The binder, an antibody Fv, covers a patch of helices, strands and loops on HxlR, a putative HTH-type transcriptional activator from Streptococcus sobrinus. This surface mixes charged and polar groups with aromatic and aliphatic side chains.

Target: MVENSCPVKLTLSLISSKWKVLIIHELLSGKKRYGQLERTLSPITKKVLSENLRELETGSLIGRTVYPTKPVKVEYYLTDLGFSLEPILNAMSDWGEAYKRINEG

Starting design: VH: EVQLVESGGGLVQPGGSLRLSCAASGFTLDDYIIHWVRQAPGKGLEWVARIMPVFGSTRYADSVKGRFTISADTSKNTAYLQMNSLRAEDTAVYYCARSKLLPTVPGSTFEYWGQGTLVTVSS VL: DIQMTQSPSSLSASVGDRVTITCRASQDFSFRGINALAWYQQKPGKAPKLLIYWADKLQSGVPSRFSGSGSGTDFTLTISSLQPEDFATYYCQQGQELPYTFGQGTKVEIK

Structure prediction before any mutation:
């Protein structure tokens, strides 16, 4: 039961780790296998990657596609709800770029 | 009563543009996901695009990405599909459809459909 | 993309027959044990009408002779006793993963 959360805190509870934001951003371009995510997000550890993926799944932001192949192939993808965070990620990026310019001047 | 009414279809030449409207009544657009789904004559159904107006989030099928733009005006309770650089293969009946916005089961089934508007792209 | 393949493409049947249509996904798309799999009925010149959602849930106002089953990659629509108003084209659709995709359709005709 979610109680006494402000809307900003609720959003942060879903994406509060830099790894969660980076995973979501990586999945915007399409499905990825565990190894692809691990390689792209280096130096993330397997433990940390697995924990973040599980938490994103619990939040209904990502899902898994299981292919009936041998060996079994599993890919991660953004749910439609996960895709709905893209405008927020874009706003965060725009703000970060502006902040960088201010600090360099 | 929930209603979706499409308009704006017609005959257009290849390379042309057309804007479709989907006027919604009986519900608030912001509470749902709005989709465009098309059906070429004698063919099956193809999902084209969707908008979540409350989040300002849009997604497109690869076949229309870069050419079509879905939008919504929540003050008019109306969604739009701007279609640019039209091709013969875009000829279809265009339906707008509604799906629920569910945070715990993030999947879309199209519970209500408009009656469709025909777009013909021909020289 | 998840490809949805229906079988058969068409069938002929008589009033009262039990009709079964299958839909196969190119990959498993379940989420927490739920498949966002829908079945639609479409009559000529009309918009599709939702019959079944989440693979086995009957939409409000749809007759109980329609039922859905299946999970993972294999799904079935059953009409237990075909009625004259059931002659139409039927589509399955996955709504779990973008892009949302439909089966190619199954036309149910009078024998």
């Amino acid at each position: 039961m979610v109680e006494n959360s402000c809307p900003v805190k609720l959003t942060l509870s879903l994406i509060s780790s830099k790894w969660k934001v980076l995973i979501i951003h990586e999945l915007l371009s399409g499905k990825k296998r565990y190894g692809q995510l691990e390689r792209t997000l280096s130096p993330i550890t397997k433990k940390v990657l697995s924990e973040n993926l599980r938490e994103l799944e619990t939040g209904s932001l990502i899902g898994r596609t299981v292919y009936p192949t041998k060996p079994v192939k599993v890919e991660y993808y953004l749910t439609d709800l996960g895709f709905s965070l893209e405008p927020i990620l874009n706003a965060m990026s725009d703000w970060g770029e502006a902040y960088k310019r201010i600090n360099e001047g | 009563e929930v209603q979706l009414v499409e308009s704006g279809g017609g005959l257009v030449q290849p390379g042309g543009s057309l804007r479709l409207s989907c006027a919604a009544s009986g519900f608030t657009l912001d509470d749902y996901i709005i989709h465009w789904v098309r059906q070429a004559p004698g063919k099956g159904l193809e999902w084209v695009a969707r908008i979540m107006p409350v989040f300002g989030s849009t997604r497109y099928a690869d076949s229309v990405k870069g050419r079509f733009t879905i939008s919504a005006d929540t003050s008019k309770n109306t969604a739009y599909l701007q279609m640019n650089s039209l091709r013969a293969e875009d000829t279809a009946v265009y339906y707008c459809a509604r799906s629920k916005l569910l945070p715990t089961v993030p999947g879309s089934t199209f519970e209500y459909w408009g009656q469709g508007t025909l777009v013909t792209v021909s020289s | 993309d998840i490809q949805m393949t229906q079988s058969p493409s068409s069938l002929s049947a008589s009033v009262g027959d039990r009709v079964t249509i299958t839909c196969r996904a190119s990959q498993d798309f379940s989420f927490r044990g739920i498949n966002a799999l829908a079945w639609y009925q479409q009559k000529p010149g009309k918009a599709p009408k939702l019959l079944i959602y989440w693979a086995d849930k009957l939409q409000s106002g749809v007759p109980s002779r329609f039922s859905g089953s299946g999970s993972g990659t294999d799904f079935t629509l059953t009409i237990s006793s075909l009625q004259p108003e059931d002659f139409a084209t039927y589509y399955c659709q996955q709504g779990q993963e973008l892009p949302y995709t439909f089966g190619q359709g199954t036309k149910v005709e009078i024998k």

All structures and binding outcomes here are computed, not measured. Binder residues are marked HC (heavy chain) or LC (light chain) and numbered sequentially along each; unmarked residues are the target's. Each design is built from and compared with the reference, the best design so far, initially the starting design.

## Design 1: HC 33, LC 32

What follows from changing I to V at HC position 33 and R to Y at LC position 32? HC I33 grazes D80, while LC R32 hydrogen-bonds to S60 and the backbone of E57 and T58.

The design comes out far behind in the prediction, with no reliable placement on the target. Tyrosine probably cannot reproduce arginine's several hydrogen bonds, though either change could be responsible.

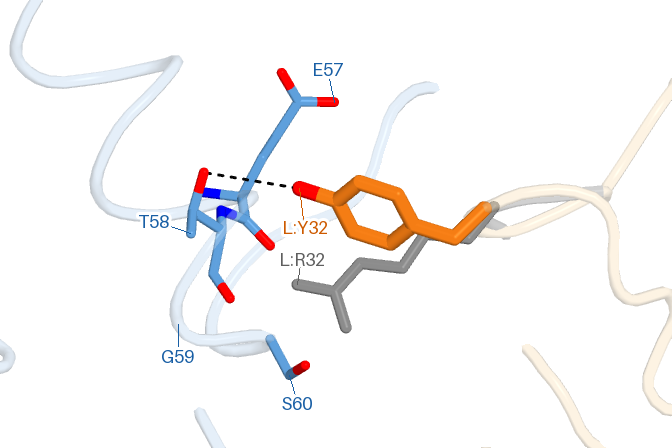
LC R to Y at position 32 beside E57, T58 and S60, with the old side chain gray, the new one orange and target residues blue. Dashes in these pictures mark polar contacts in a single prediction; a bond that most other predictions lack is treated as absent in the text.

## Design 2: HC 52, LC 98

How do M to K at HC position 52 and L to I at LC position 98 fare? HC M52 rests against D80, and LC L98 against F83.

They score far below the reference, and the binding mode is uncertain. Lysine might seem suited to acidic D80, but HC R50 already pairs with it, so another positive charge may be unwelcome.

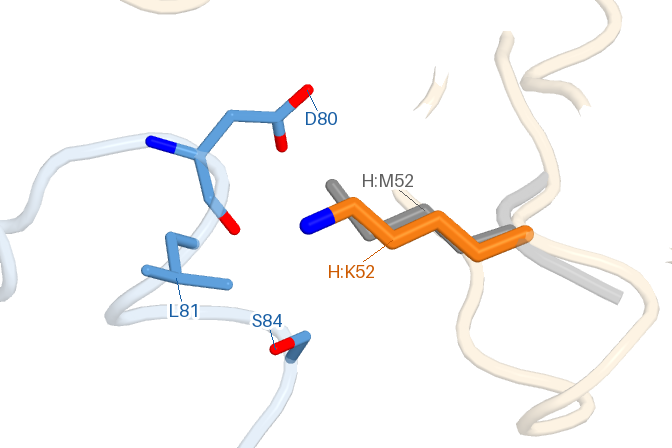
HC M to K at position 52, overlaid on the earlier design's pose, near D80, L81 and S84.

## Design 3: HC 33 and 59, LC 31

What about I to Y at HC position 33, R to L at HC position 59 and F to Y at LC position 31? HC I33 skims D80, HC R59 touches F83 and forms a salt bridge with E86, and LC F31 lies against S60 and G63.

The prediction puts this design far behind and finds no dependable pose. Leucine cannot keep the salt bridge, and either tyrosine might crowd its site.

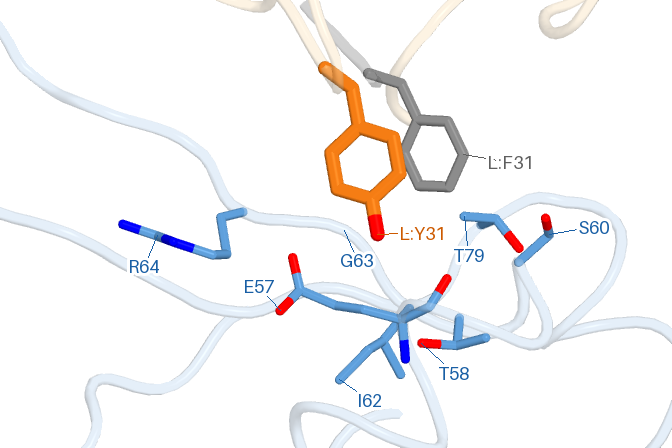
LC F to Y at position 31, overlaid on the earlier design's pose, near S60, G63 and T79.

## Design 4: HC 57, LC 32

What happens with S to T at HC position 57 and R to H at LC position 32? HC S57 contacts S84, and LC R32 bonds to E57, T58 and S60.

This pair scores far below the reference, without a trustworthy pose. Histidine, like tyrosine, may lack the reach and positive charge that suit the backbone carbonyls here.

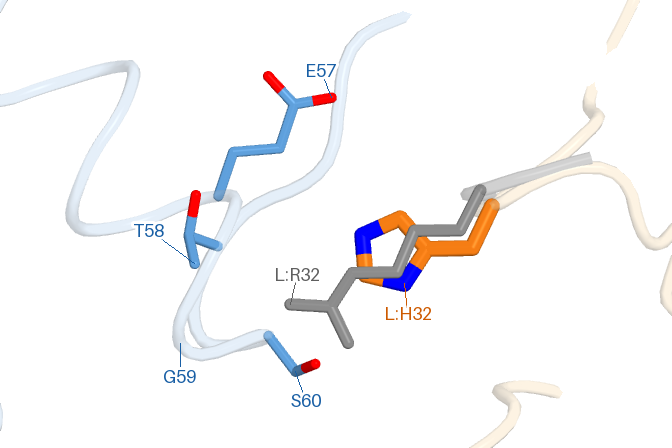
LC R to H at position 32 beside E57, T58 and S60.

## Design 5: HC 103, LC 27

Where do P to T at HC position 103 and Q to L at LC position 27 lead? HC P103 makes a backbone hydrogen bond to S60. LC Q27 lies against T65 and Y67, hydrogen-bonding to the latter.

The design comes out ahead in the prediction and becomes the reference. HC T103 now touches L81, and LC L27 keeps both neighbors without the hydrogen bond. Nonpolar contact may outweigh the lost bonds, though the two contributions cannot be separated.

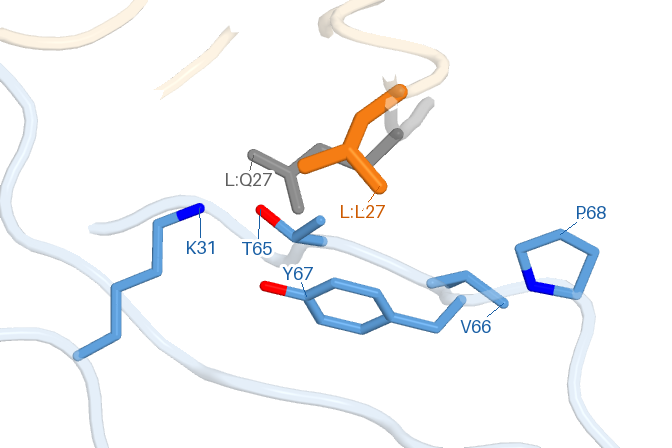
LC Q to L at position 27 beside T65 and Y67.

## Design 6: HC 55, LC 96

What comes of F to W at HC position 55 and Q to W at LC position 96? HC F55 leans on S84, while LC Q96 only brushes Y77.

The result scores far below the reference, and no convincing complex emerges. One or both tryptophans may be too bulky.

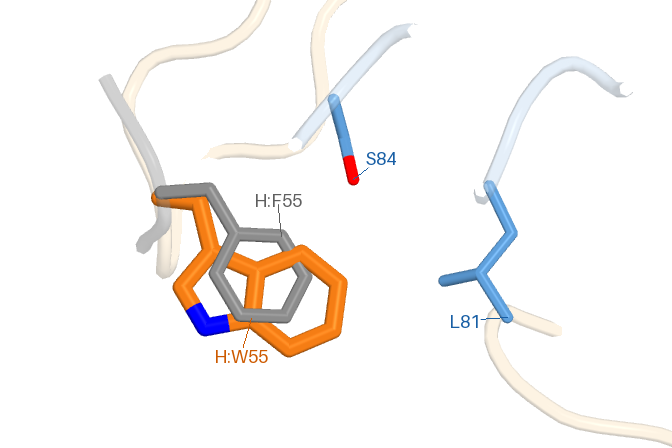
HC F to W at position 55 near L81 and S84.

## Design 7: HC 56, 59 and 103

How does the HC respond to G to S at position 56, R to K at position 59 and T to I at position 103? HC G56 grazes P87, HC R59 engages F83 and E86, and HC T103 meets L81.

The design falls far behind in the prediction, its placement unresolved. Lysine keeps the charge but lacks arginine's flat guanidinium group, which may matter beside F83. The other changes could equally be at fault.

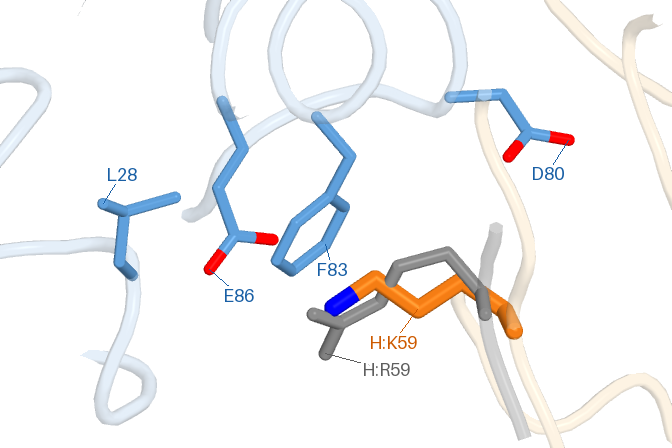
HC R to K at position 59 near F83 and E86.

## Design 8: LC 32, 36 and 98

What do R to K at position 32, A to N at position 36 and L to I at position 98 do in the LC? In the reference, LC R32 touches T58 and bonds to the E57 and T58 backbone. LC A36 has no steady partner, and LC L98 contacts F83.

Together they score far above the reference, and all are carried forward. LC K32 keeps the backbone bonds and restores one to S60, LC I98 meets D80, and LC N36 makes no lasting contact. HC P106 also gains L81, and LC F31 gains T79, suggesting a snugger overall fit. The isoleucine's presence here casts suspicion on HC K52 in design 2.

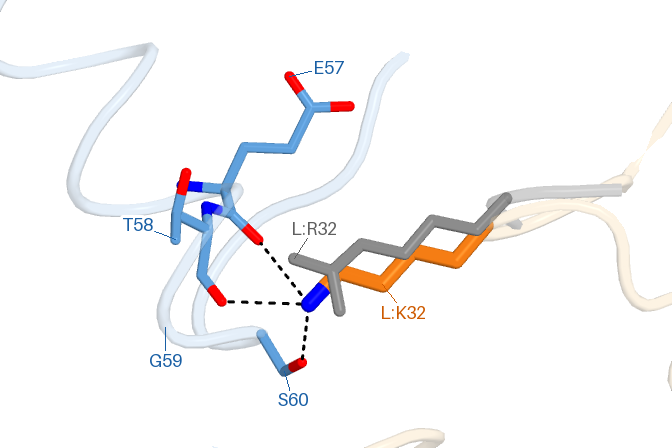
LC R to K at position 32 beside E57, T58 and S60.

## Design 9: HC 59, LC 27

What is the effect of R to G at HC position 59 and L to Y at LC position 27? HC R59 holds F83 and E86, and LC L27 covers T65 and Y67.

In the prediction, this design comes out far behind. LC Y27 keeps its neighbors and adds a hydrogen bond to K31, but HC G59 loses both partners and LC K32 releases E57. The losses probably outweigh the new bond.

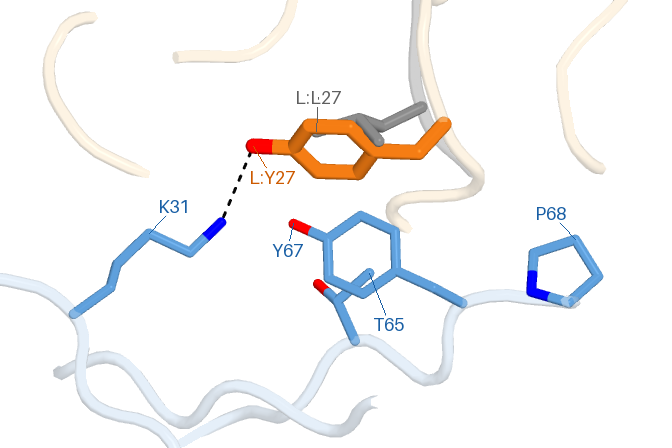
LC L to Y at position 27 near K31, T65 and Y67.

## Design 10: HC 59, LC 31

How about R to S at HC position 59 and F to L at LC position 31? HC R59 spans F83 and E86, while LC F31 now covers S60, G63 and T79.

The design scores far below the reference and has no credible pose. Serine cannot form the salt bridge, and leucine may cover its patch less well than a flat ring.

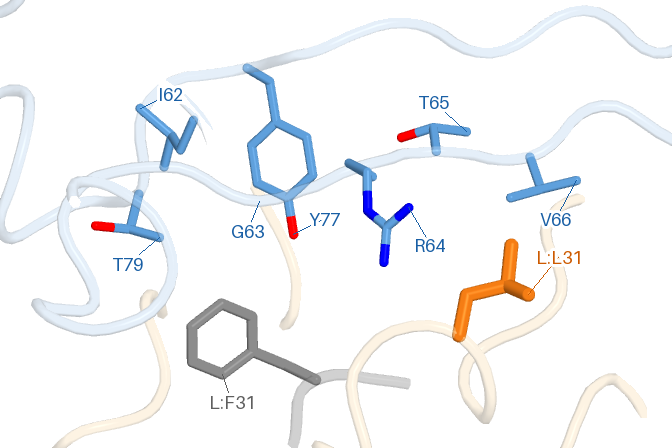
LC F to L at position 31, overlaid on the earlier design's pose, near G63, Y77 and T79.

## Design 11: HC 33, LC 100

What results from I to A at HC position 33 and Y to H at LC position 100? HC I33 lightly touches D80, to which LC Y100 hydrogen-bonds.

The prediction places this design behind. Neither new residue holds a contact. HC T103 gains a backbone bond to S60, but HC R50 loses its packing against D80, HC M52 leaves S84, and HC R59 loses its salt bridge. Shorter side chains around D80 seem to loosen the neighborhood.

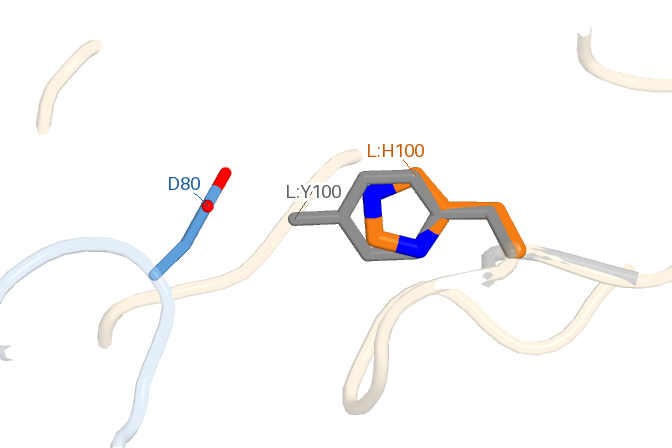
LC Y to H at position 100 near D80.

## Design 12: HC 50, LC 31

Where do R to A at HC position 50 and F to W at LC position 31 leave the design? HC R50 presses against D80 in a salt bridge, and LC F31 covers S60, G63 and T79.

It scores far below the reference. HC A50 loses D80, and LC W31 keeps only S60. Although LC Q96 gains a hydrogen bond to Y77, the HC loses contacts with L81, S84 and E86. Removing a charged anchor and enlarging the ring may both unseat the binder.

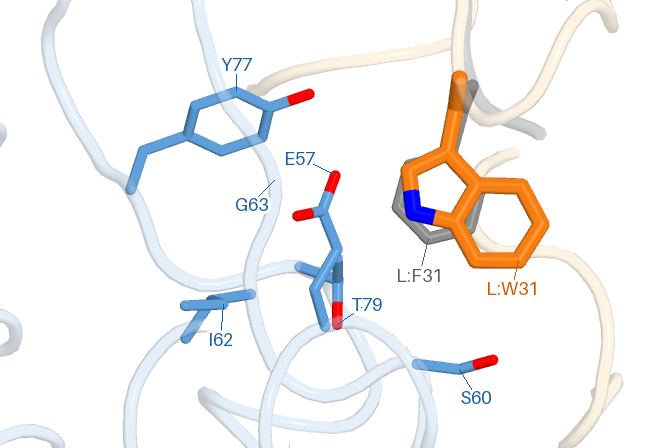
LC F to W at position 31 near S60, G63 and T79.

## Design 13: HC 104, LC 97

What happens after T to G at HC position 104 and E to I at LC position 97? HC T104 bonds to S60 through its backbone. LC E97 touches Y77, forms a salt bridge with K31 and hydrogen-bonds to T65.

The design comes out ahead in the prediction and takes over as the reference. HC G104 keeps the backbone bond, while LC I97 retains only Y77. The contacts do not explain the gain; perhaps isoleucine is easier to bury, or glycine relaxes the loop.

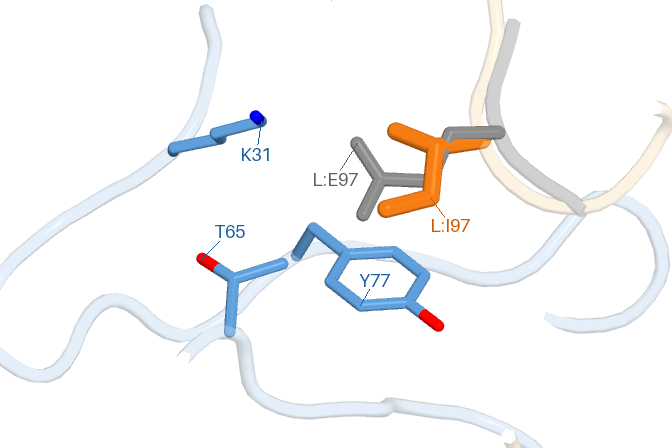
LC E to I at position 97 near K31, T65 and Y77.

## Design 14: HC 50 and 57

How do R to K at position 50 and S to P at position 57 play out in the HC? HC R50 lies against D80 and pairs with its charge, and HC S57 touches S84.

They score far below the reference. Yet HC K50 keeps the salt bridge, HC P57 reaches S84, E86 and P87, and other HC residues gain contacts with D80 and F83. Both HC K50 and LC I98 lack the former packing against D80. Contacts hardly explain so large a drop, though proline might strain the loop.

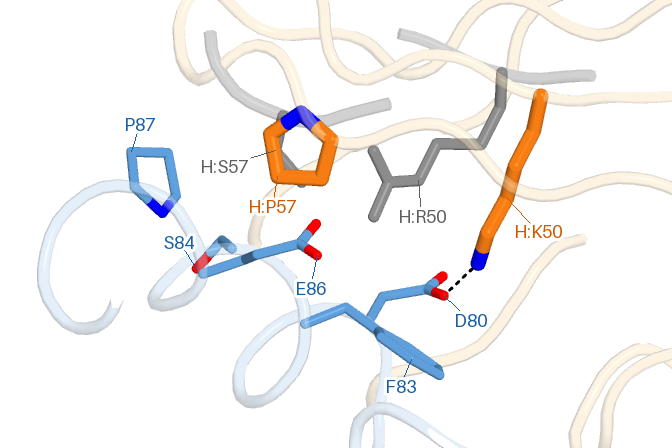
HC S to P at position 57 and R to K at position 50, near D80, S84, E86 and P87.

## Design 15: HC 57 and 59

What about S to I at position 57 and R to P at position 59, both in the HC? HC S57 sits against S84, and HC R59 against F83 and E86.

This design lands far behind in the prediction, with no settled pose. Proline removes the salt bridge and may distort the backbone, while isoleucine may crowd S84.

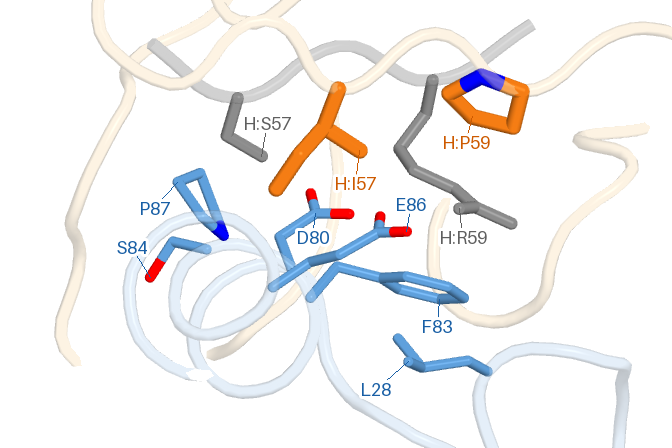
HC S to I at position 57 and R to P at position 59, near F83, S84 and E86.

## Design 16: HC 56, LC 28

What do G to N at HC position 56 and D to N at LC position 28 bring? In the reference, HC G56 skims P87 and LC D28 skims T65.

The design scores about level with the reference, which stays. Both asparagines make the same glancing contacts, suggesting that these positions contribute little directly.

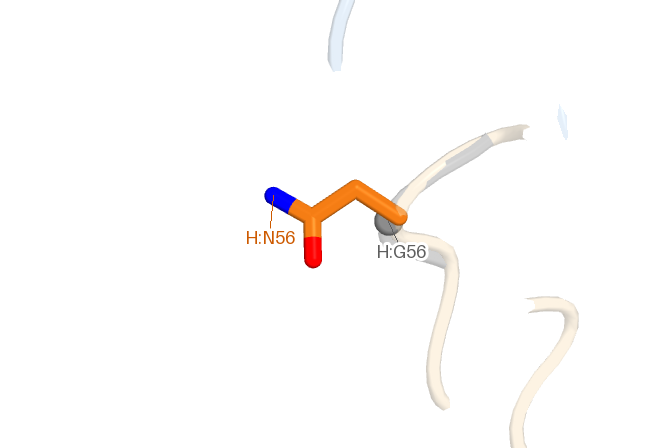
HC G to N at position 56, with no target residue close enough to draw.

## Design 17: HC 104, LC 31

How do G to L at HC position 104 and F to S at LC position 31 compare? HC G104 makes the backbone bond to S60, and LC F31 covers S60, G63 and T79.

The pair comes out behind in the prediction. HC L104 preserves the bond, but LC S31 has no steady contact, making the missing ring the likelier cause.

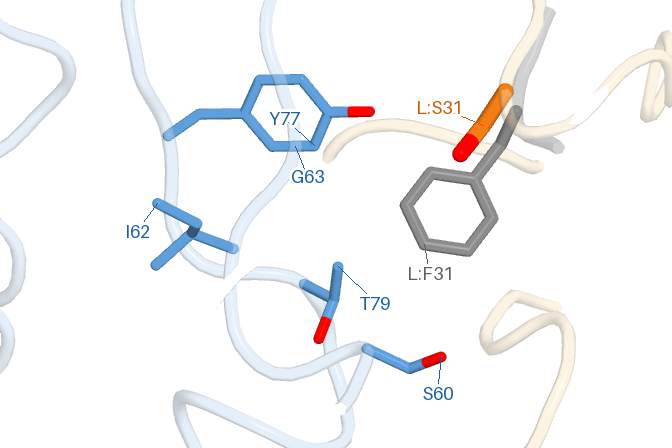
LC F to S at position 31 near S60, G63 and T79.

## What the target wants

Design 13 is the best overall, combining its changes with those of designs 5 and 8. It scores far above the start, with a confidently predicted interface.

Final design: VH: EVQLVESGGGLVQPGGSLRLSCAASGFTLDDYIIHWVRQAPGKGLEWVARIMPVFGSTRYADSVKGRFTISADTSKNTAYLQMNSLRAEDTAVYYCARSKLLTGVPGSTFEYWGQGTLVTVSS VL: DIQMTQSPSSLSASVGDRVTITCRASLDFSFKGINNLAWYQQKPGKAPKLLIYWADKLQSGVPSRFSGSGSGTDFTLTISSLQPEDFATYYCQQGQIIPYTFGQGTKVEIK

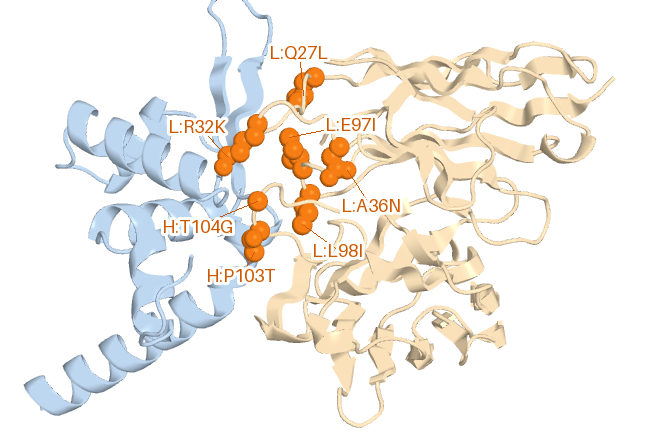
The final complex, with the target pale blue, the binder pale orange and side chains that differ from the start as orange spheres.

The predictions favor arginines at HC 50 and 59, paired with D80 and E86, and a tyrosine at LC 100 that hydrogen-bonds to D80. Around S60, they favor lysine at LC 32, which also bonds to the T58 backbone, and phenylalanine at LC 31, covering G63 and T79. HC 104 bonds to S60 through its backbone, so glycine suffices.

Elsewhere, they favor largely nonpolar contact: LC L27 against T65 and Y67, LC I97 against Y77, LC I98 against D80 and F83, and HC T103 and P106 against L81. HC M52, F55 and S57 cover S84.

Because changes always come in groups, individual preferences remain inferences. Still, the predictions argue against replacing either HC arginine, even with lysine, swapping out LC F31, putting rings at LC 32 or enlarging HC S57. Added contacts alone do not ensure stronger predicted binding.